Mutations in a nanobody against a Mycobacterium asiaticum DUF732 protein

The target is a DUF732 domain-containing protein from Mycobacterium asiaticum.

Target sequence: MTLQDHNYTKWLSESGVNYQGRVSTQWMIDQAHTTCSMLDQDPTPATYQATMARLVGGPGNFTQQEAKSTVYAAIQTYCHNHISLVFG

Starting nanobody, the binder, numbered sequentially like the target: DVQLQASGGGSVQAGGSLRLSCVASQNILLFFSLGWYRQVPGSQRERVALIKVFSSEYAGSVEGRFTISRDNAKNSIYLQMNNLKPEDSAVYYCRAKNFGTYWGQGTQVTVSS

The predicted pose of the binder on its target:
């Protein structure tokens, strides 16, 4: 795991996202890159909502709150230039 | 390096209110959490309130009376303290946590009966 990947897992644990037992850490990292790729291609509020909705409907059985915290951690770690979409 | 500047302490009679402020030298969105702790002489610091990006937590002794909030544009957090009691008297410290832990200097709160 890279330093960025370690930072991502720290963001997840500190945000109360307890994904272990549901999905792997590598799956979480892969989803973070998918989140950033989606926002790189289309940095809009609609795409931001879709990044969260995709996690709620996915194999981790994430709550809306968990998906929100997960996407925030991904943006902070791997694509911080999109952080304004979280609050805008 | 992270610097935290706390202010807003003072003396007030029981039942009164105070508002504490803490200004960070960095964007507060970079922290996992920010919060307020308090300490009386001879005791350990105790957590009073914690704010994360999407949630807040309170010590049971202050819940319903204190409200933590944030202003991202001003890189600040606040503690609104209502219905103050003498047992709330302490030095209050703000704390920020990311991959390290950072403390502000204390601000004295004194509640007289």
């Amino acid at each position: 795991m890279t330093l960025q990947d370690h930072n991502y897992t720290k963001w997840l644990s500190e945000s109360g996202v307890n994904y272990q037992g549901r999905v792997s850490t590598q799956w979480m990292i892969d989803q973070a890159h998918t989140t950033c790729s989606m926002l790189d291609q289309d940095p809009t509020p609609a795409t931001y909502q879709a990044t969260m909705a995709r996690l709620v409907g996915g194999p981790g059985n994430f709550t809306q709150q968990e998906a929100k915290s997960t996407v925030y951690a991904a943006i902070q770690t791997y694509c911080h230039n999109h952080i304004s979409l979280v609050f805008g | 390096d992270v610097q935290l500047q706390a202010s807003g302490g003072g003396s007030v009679q029981a039942g009164g209110s105070l508002r504490l402020s803490c200004v960070a030298s960095q964007n507060i969105l970079l922290f996992f959490s920010l919060g307020w702790y308090r300490q009386v002489p001879g005791s350990q610091r105790e957590r009073v309130a914690l704010i994360k990006v999407f949630s807040s937590e309170y010590a049971g002794s202050v819940e319903g009376r204190f409200t933590i909030s944030r202003d991202n544009a001003k890189n600040s957090i606040y503690l609104q303290m209502n219905n103050l009691k003498p047992e709330d008297s302490a030095v209050y410290y703000c704390r920020a946590k990311n991959f390290g832990t950072y403390w502000g200097q204390g601000t004295q709160v004194t509640v007289s009966s």

Every structure and effect described here comes from computational prediction rather than measurement.

The binder's F32, in CDR1, rests against target residues K10, W11 and E14. Does the F32H mutant bind more tightly than the parent sequence?

Prediction: No, binding is far weaker, and the mutant cannot be placed reliably on the target. Histidine is smaller and more polar than phenylalanine, so it probably covers W11 and the neighboring side-chain carbons less well.

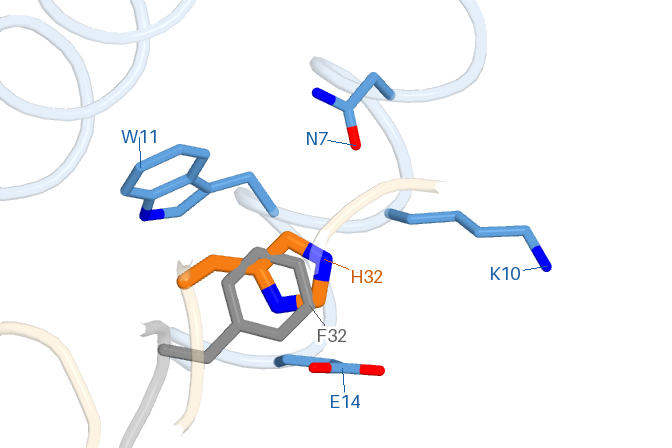
F32H beside target K10, W11 and E14, with the old side chain gray, the new one orange and target residues blue. In every panel, a dashed line is a polar contact in that particular model; some don't hold up in repeat predictions, and the text doesn't count them.

The binder's F54, in CDR2, lies against target K68, Y72 and V86. Is F54Y an improvement or a regression in binding?

Prediction: A large regression, with no dependable bound structure. Tyrosine adds only a hydroxyl, which may lack room or a hydrogen-bonding partner here.

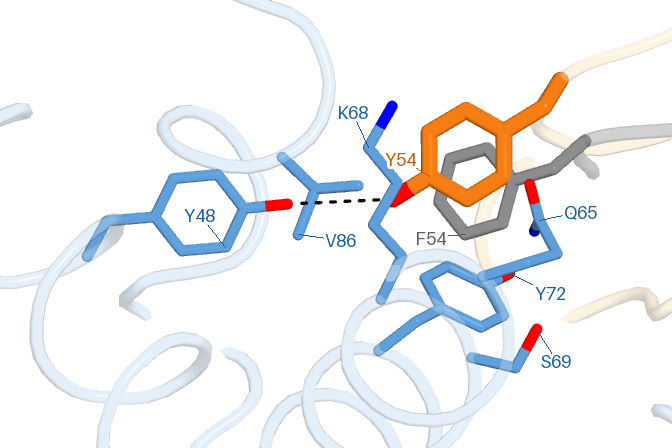
F54Y among target K68, S69, Y72 and V86.

In CDR3, the binder's F99 contacts target N7 and K10. Would F99R tighten or loosen the grip on the target?

Prediction: Loosen it greatly, leaving the binding position uncertain. Arginine removes the phenyl ring and may be repelled by the target's positively charged K10.

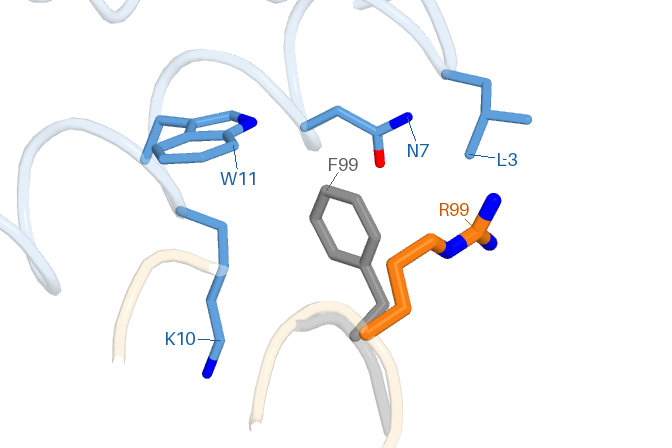
F99R, overlaid on the parent's pose, near target N7, K10 and W11.

Binder F32 meets target K10, W11 and E14, while binder F54 meets K68, Y72 and V86. Does F32Y/F54Y bind more tightly than the parent sequence?

Prediction: No, it binds much more weakly and has no convincing placement. F54Y alone already causes a large loss, so this mutant says little about tyrosine at position 32.

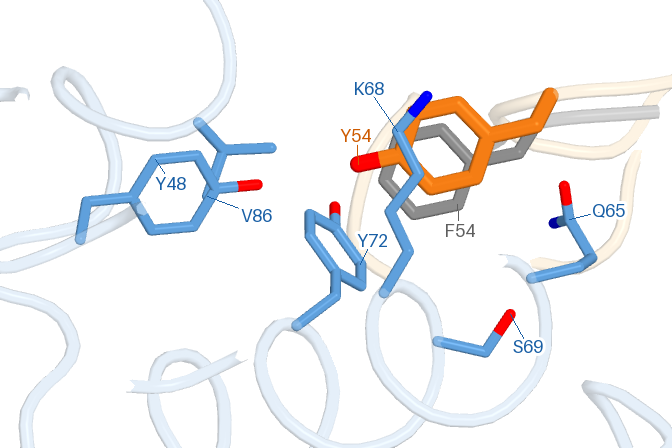
The F54Y mutation of this pair, overlaid on the parent's pose, near target K68, Y72 and V86.

Is F99K, which replaces the binder's ring beside target N7 and K10, an improvement or a regression?

Prediction: A severe regression, and the complex is poorly defined. As with arginine, the cause could be the lost ring, the positive charge near target K10, or both.

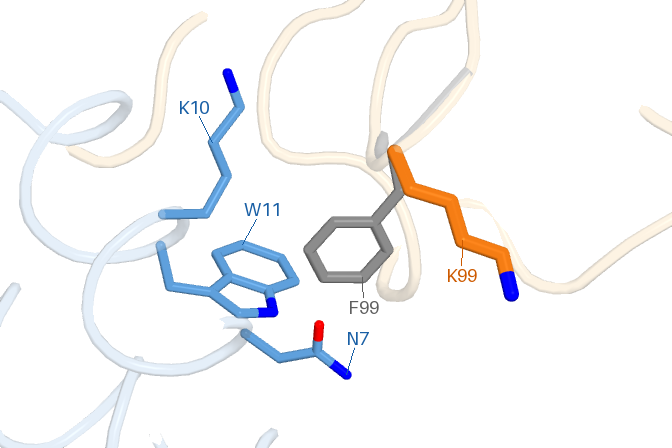
F99K, overlaid on the parent's pose, beside target N7, K10 and W11.

The binder's L30 only grazes target W11, Q76 and H80, whereas its F32 presses against K10, W11 and E14. Would L30N/F32V tighten or loosen the grip?

Prediction: Loosen it sharply, with no clear docking arrangement. Valine probably cannot cover the surface that F32 does, but the polar asparagine at position 30 may share the blame.

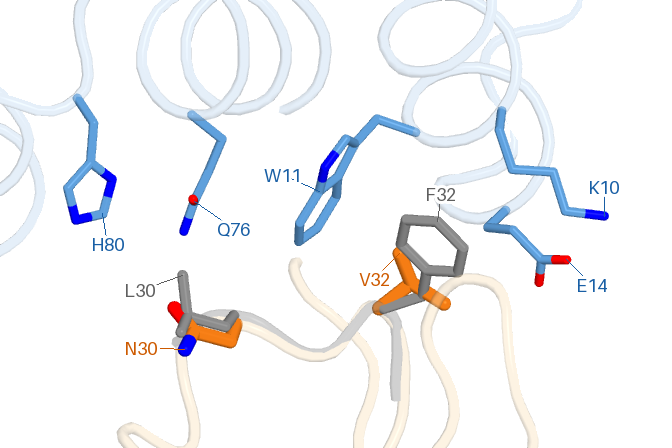
L30N/F32V, overlaid on the parent's pose, with target K10, W11, E14, Q76 and H80.

Binder L29 touches target F87 and hydrogen-bonds through its backbone to Y72 and Q76, and binder F99 contacts N7 and K10. Does L29I/F99S bind more tightly than the parent sequence?

Prediction: No, binding is far weaker and the pose is unreliable. Serine gives up most of the bulk at position 99, and isoleucine's branch near the backbone might disturb the hydrogen bonds at position 29. The two effects cannot be separated.

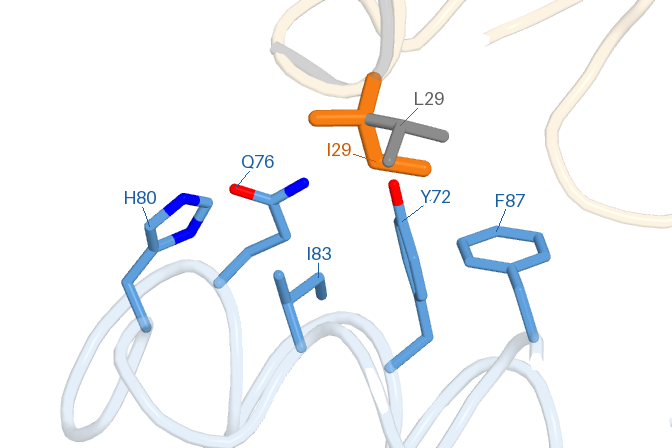
The L29I mutation, overlaid on the parent's pose, near target Y72, Q76 and F87.

F99I puts an aliphatic side chain where the binder's ring meets target N7 and K10. Is it an improvement or a regression?

Prediction: A major regression, with no trustworthy complex. Isoleucine is uncharged, so repulsion cannot explain every loss here. The flat face or reach of phenylalanine probably matters beyond its hydrophobicity.

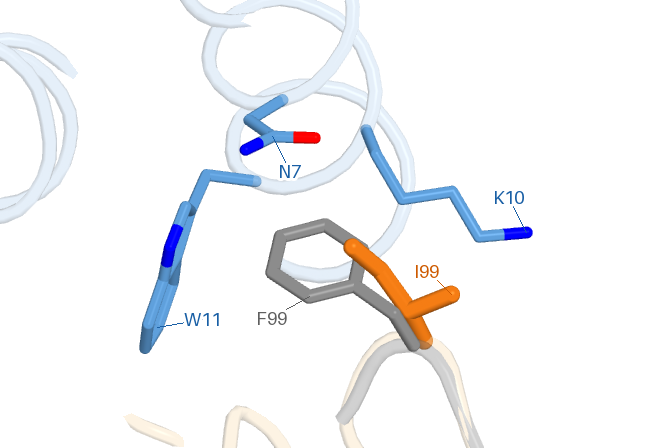
F99I, overlaid on the parent's pose, next to target N7, K10 and W11.

Would F54W, which enlarges the binder's ring against target K68, Y72 and V86, tighten or loosen the grip?

Prediction: Loosen it greatly, and where the mutant sits is unclear. Tyrosine and tryptophan are both larger than phenylalanine and both carry a polar group, which suggests a snug site suited to a plain ring.

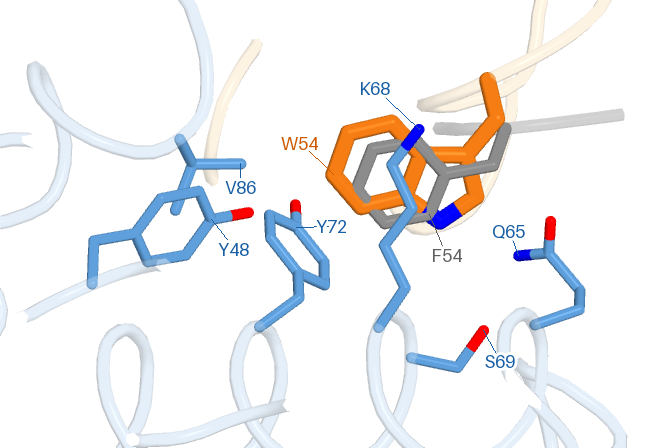
F54W among target K68, S69, Y72 and V86.

The binder's V53, in CDR2, nestles against target Y72 and F87. Does V53I bind more tightly than the parent sequence?

Prediction: Yes, it binds more tightly. I53 touches the same target residues, and its extra carbon probably fills the space against their rings better while preserving valine's branched shape. V53I joins the parent sequence.

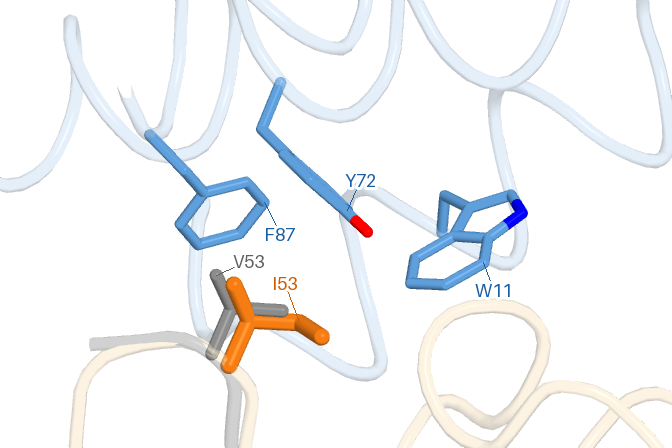
V53I with target W11, Y72 and F87.

The binder's T101, in CDR3, has no lasting contact with the target. Is T101D an improvement or a regression?

Prediction: A large regression, with no credible bound pose. The contacts do not explain this, although the new charge might change the shape of the loop carrying F99.

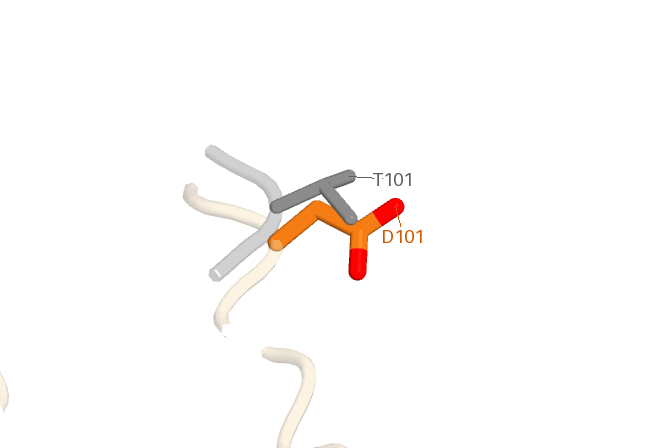
T101D, with no target residue close enough to be drawn.

Binder N98, also in CDR3, makes no persistent target contact. Would N98S tighten or loosen the grip?

Prediction: Tighten it. S98 makes no regular contact either, so the gain is presumably indirect. The smaller residue may help position its binder neighbors, F99 and K97, the latter forming a salt bridge with target E14. N98S is carried forward alongside V53I.

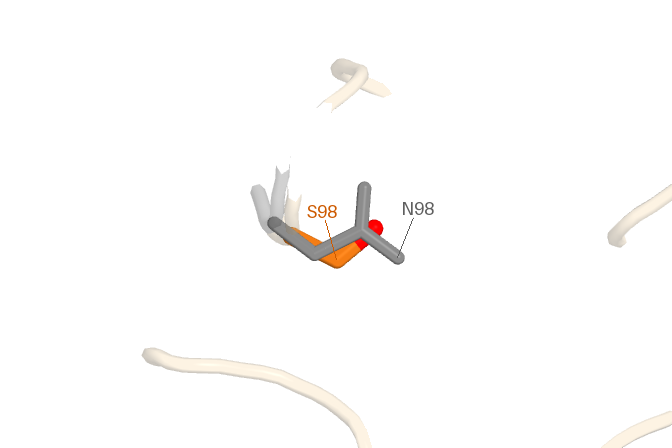
N98S, with no target residue near enough to appear.

Binder I53 leans on target Y72 and F87, and binder F99 on N7 and K10. Does I53Y/F99H bind more tightly than the parent sequence?

Prediction: No, binding is much weaker, and no reliable arrangement emerges. Tyrosine may crowd the target's rings, and histidine may be too small or polar to replace F99. Either could account for the loss.

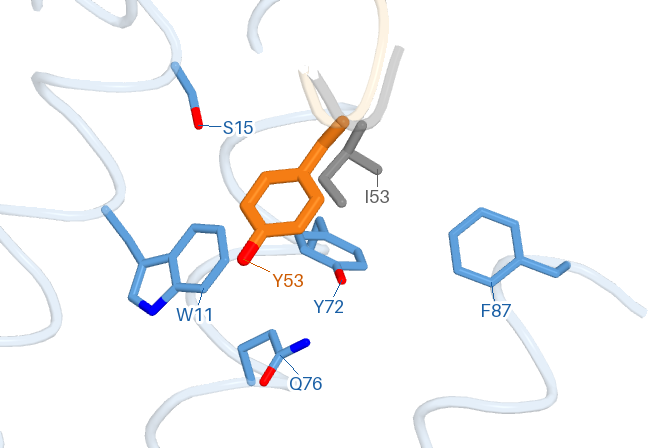
The I53Y mutation, overlaid on the parent's pose, near target W11, Y72 and F87.

In CDR1, binder L30 brushes target W11, Q76 and H80, while binder L34 has no consistent target contact. Is L30V/L34M an improvement or a regression?

Prediction: An improvement. V30 lightly touches W11 and Q76 but no longer H80, and M34 still lacks a stable contact. Nothing new at the interface explains the gain, which might reflect a better-seated CDR1, and neither mutation can be credited alone. Both enter the parent sequence.

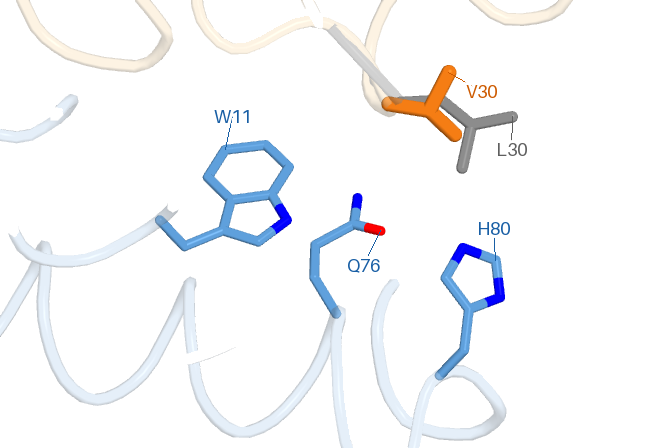
The L30V mutation beside target W11, Q76 and H80.

The binder's K52 hydrogen-bonds to the backbone of target E14, and its I53 fits against Y72 and F87. Would K52N/I53F tighten or loosen the grip?

Prediction: Loosen it markedly, with the binding position left in doubt. Asparagine may be too short to reach E14, and phenylalanine too bulky for position 53. Like tyrosine there, it comes with a second mutation, so crowding remains a conjecture.

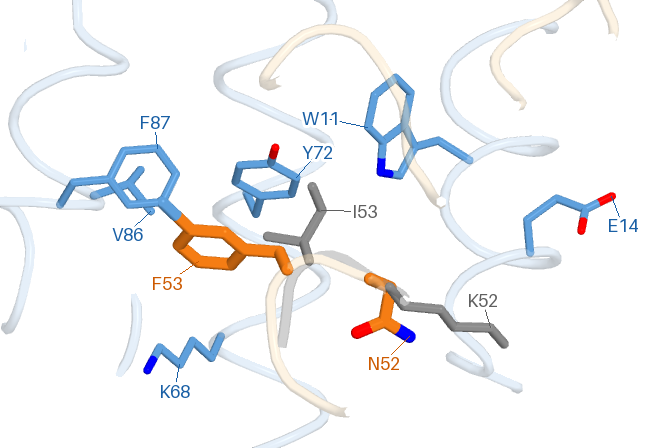
K52N/I53F with target E14, Y72 and F87.

In the current parent sequence, F54 contacts target K68, Y72, V86 and also S69, while F99 contacts N7 and K10. Does F54V/F99Q bind more tightly?

Prediction: No, binding is far weaker, without a well-defined complex. Valine probably leaves a gap at position 54, and glutamine lacks the hydrophobic face of F99, though their separate costs are unknown.

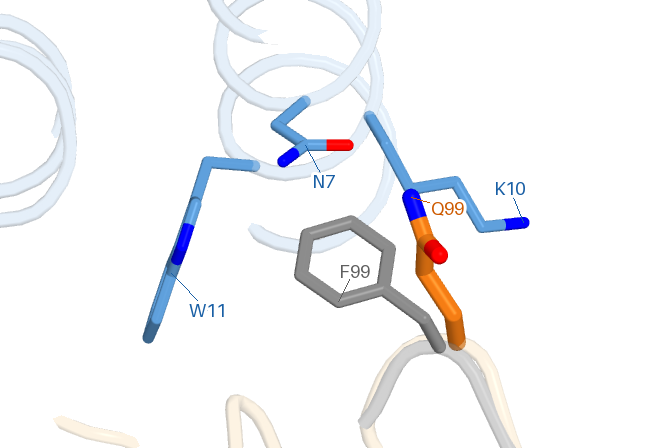
The F99Q mutation, overlaid on the parent's pose, near target N7, K10 and W11.

The best design overall carries L30V/L34M/V53I/N98S. It is predicted to bind far better than the starting nanobody, and its interface is modelled with confidence.

Final sequence: DVQLQASGGGSVQAGGSLRLSCVASQNILVFFSMGWYRQVPGSQRERVALIKIFSSEYAGSVEGRFTISRDNAKNSIYLQMNNLKPEDSAVYYCRAKSFGTYWGQGTQVTVSS

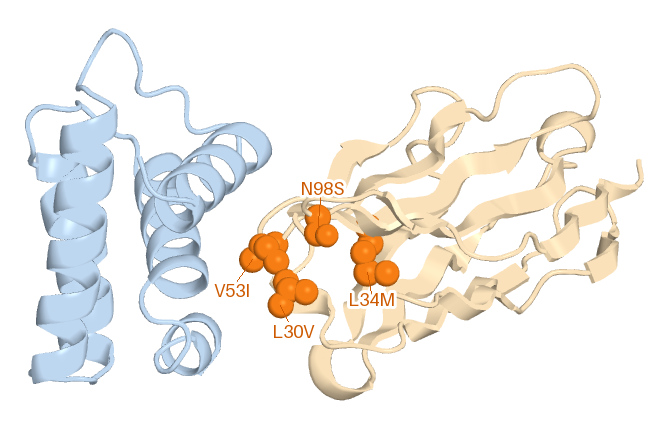
The whole final complex, with the target pale blue, the binder pale orange and side chains that differ from the start shown as orange spheres.

What does this target want from a binder? The predictions favor hydrophobic side chains closely fitted to its helices. They favor phenylalanine at binder position 32 against target K10, W11 and E14, at 54 against K68, S69, Y72 and V86, and at 99 against N7 and K10. At binder position 53, isoleucine is preferred to valine against target Y72 and F87.

Around these, the modelled interface retains binder L29, which touches target F87 and makes backbone hydrogen bonds to Y72 and Q76. Binder K52 bonds to the backbone of target E14, and binder K97 forms a salt bridge with E14 despite lying near the like-charged K10. None of these binder residues is tested alone. Outside the main contacts, the predictions favor S98 and the V30/M34 pair.

The clearest things to avoid in the binder are histidine at 32, larger rings at 54, positive or branched aliphatic side chains at 99, and aspartate at 101. Rings at 53 are suspect, but only on evidence from double mutants. Overall, the predictions favor keeping the interface phenylalanines and making modest changes around them.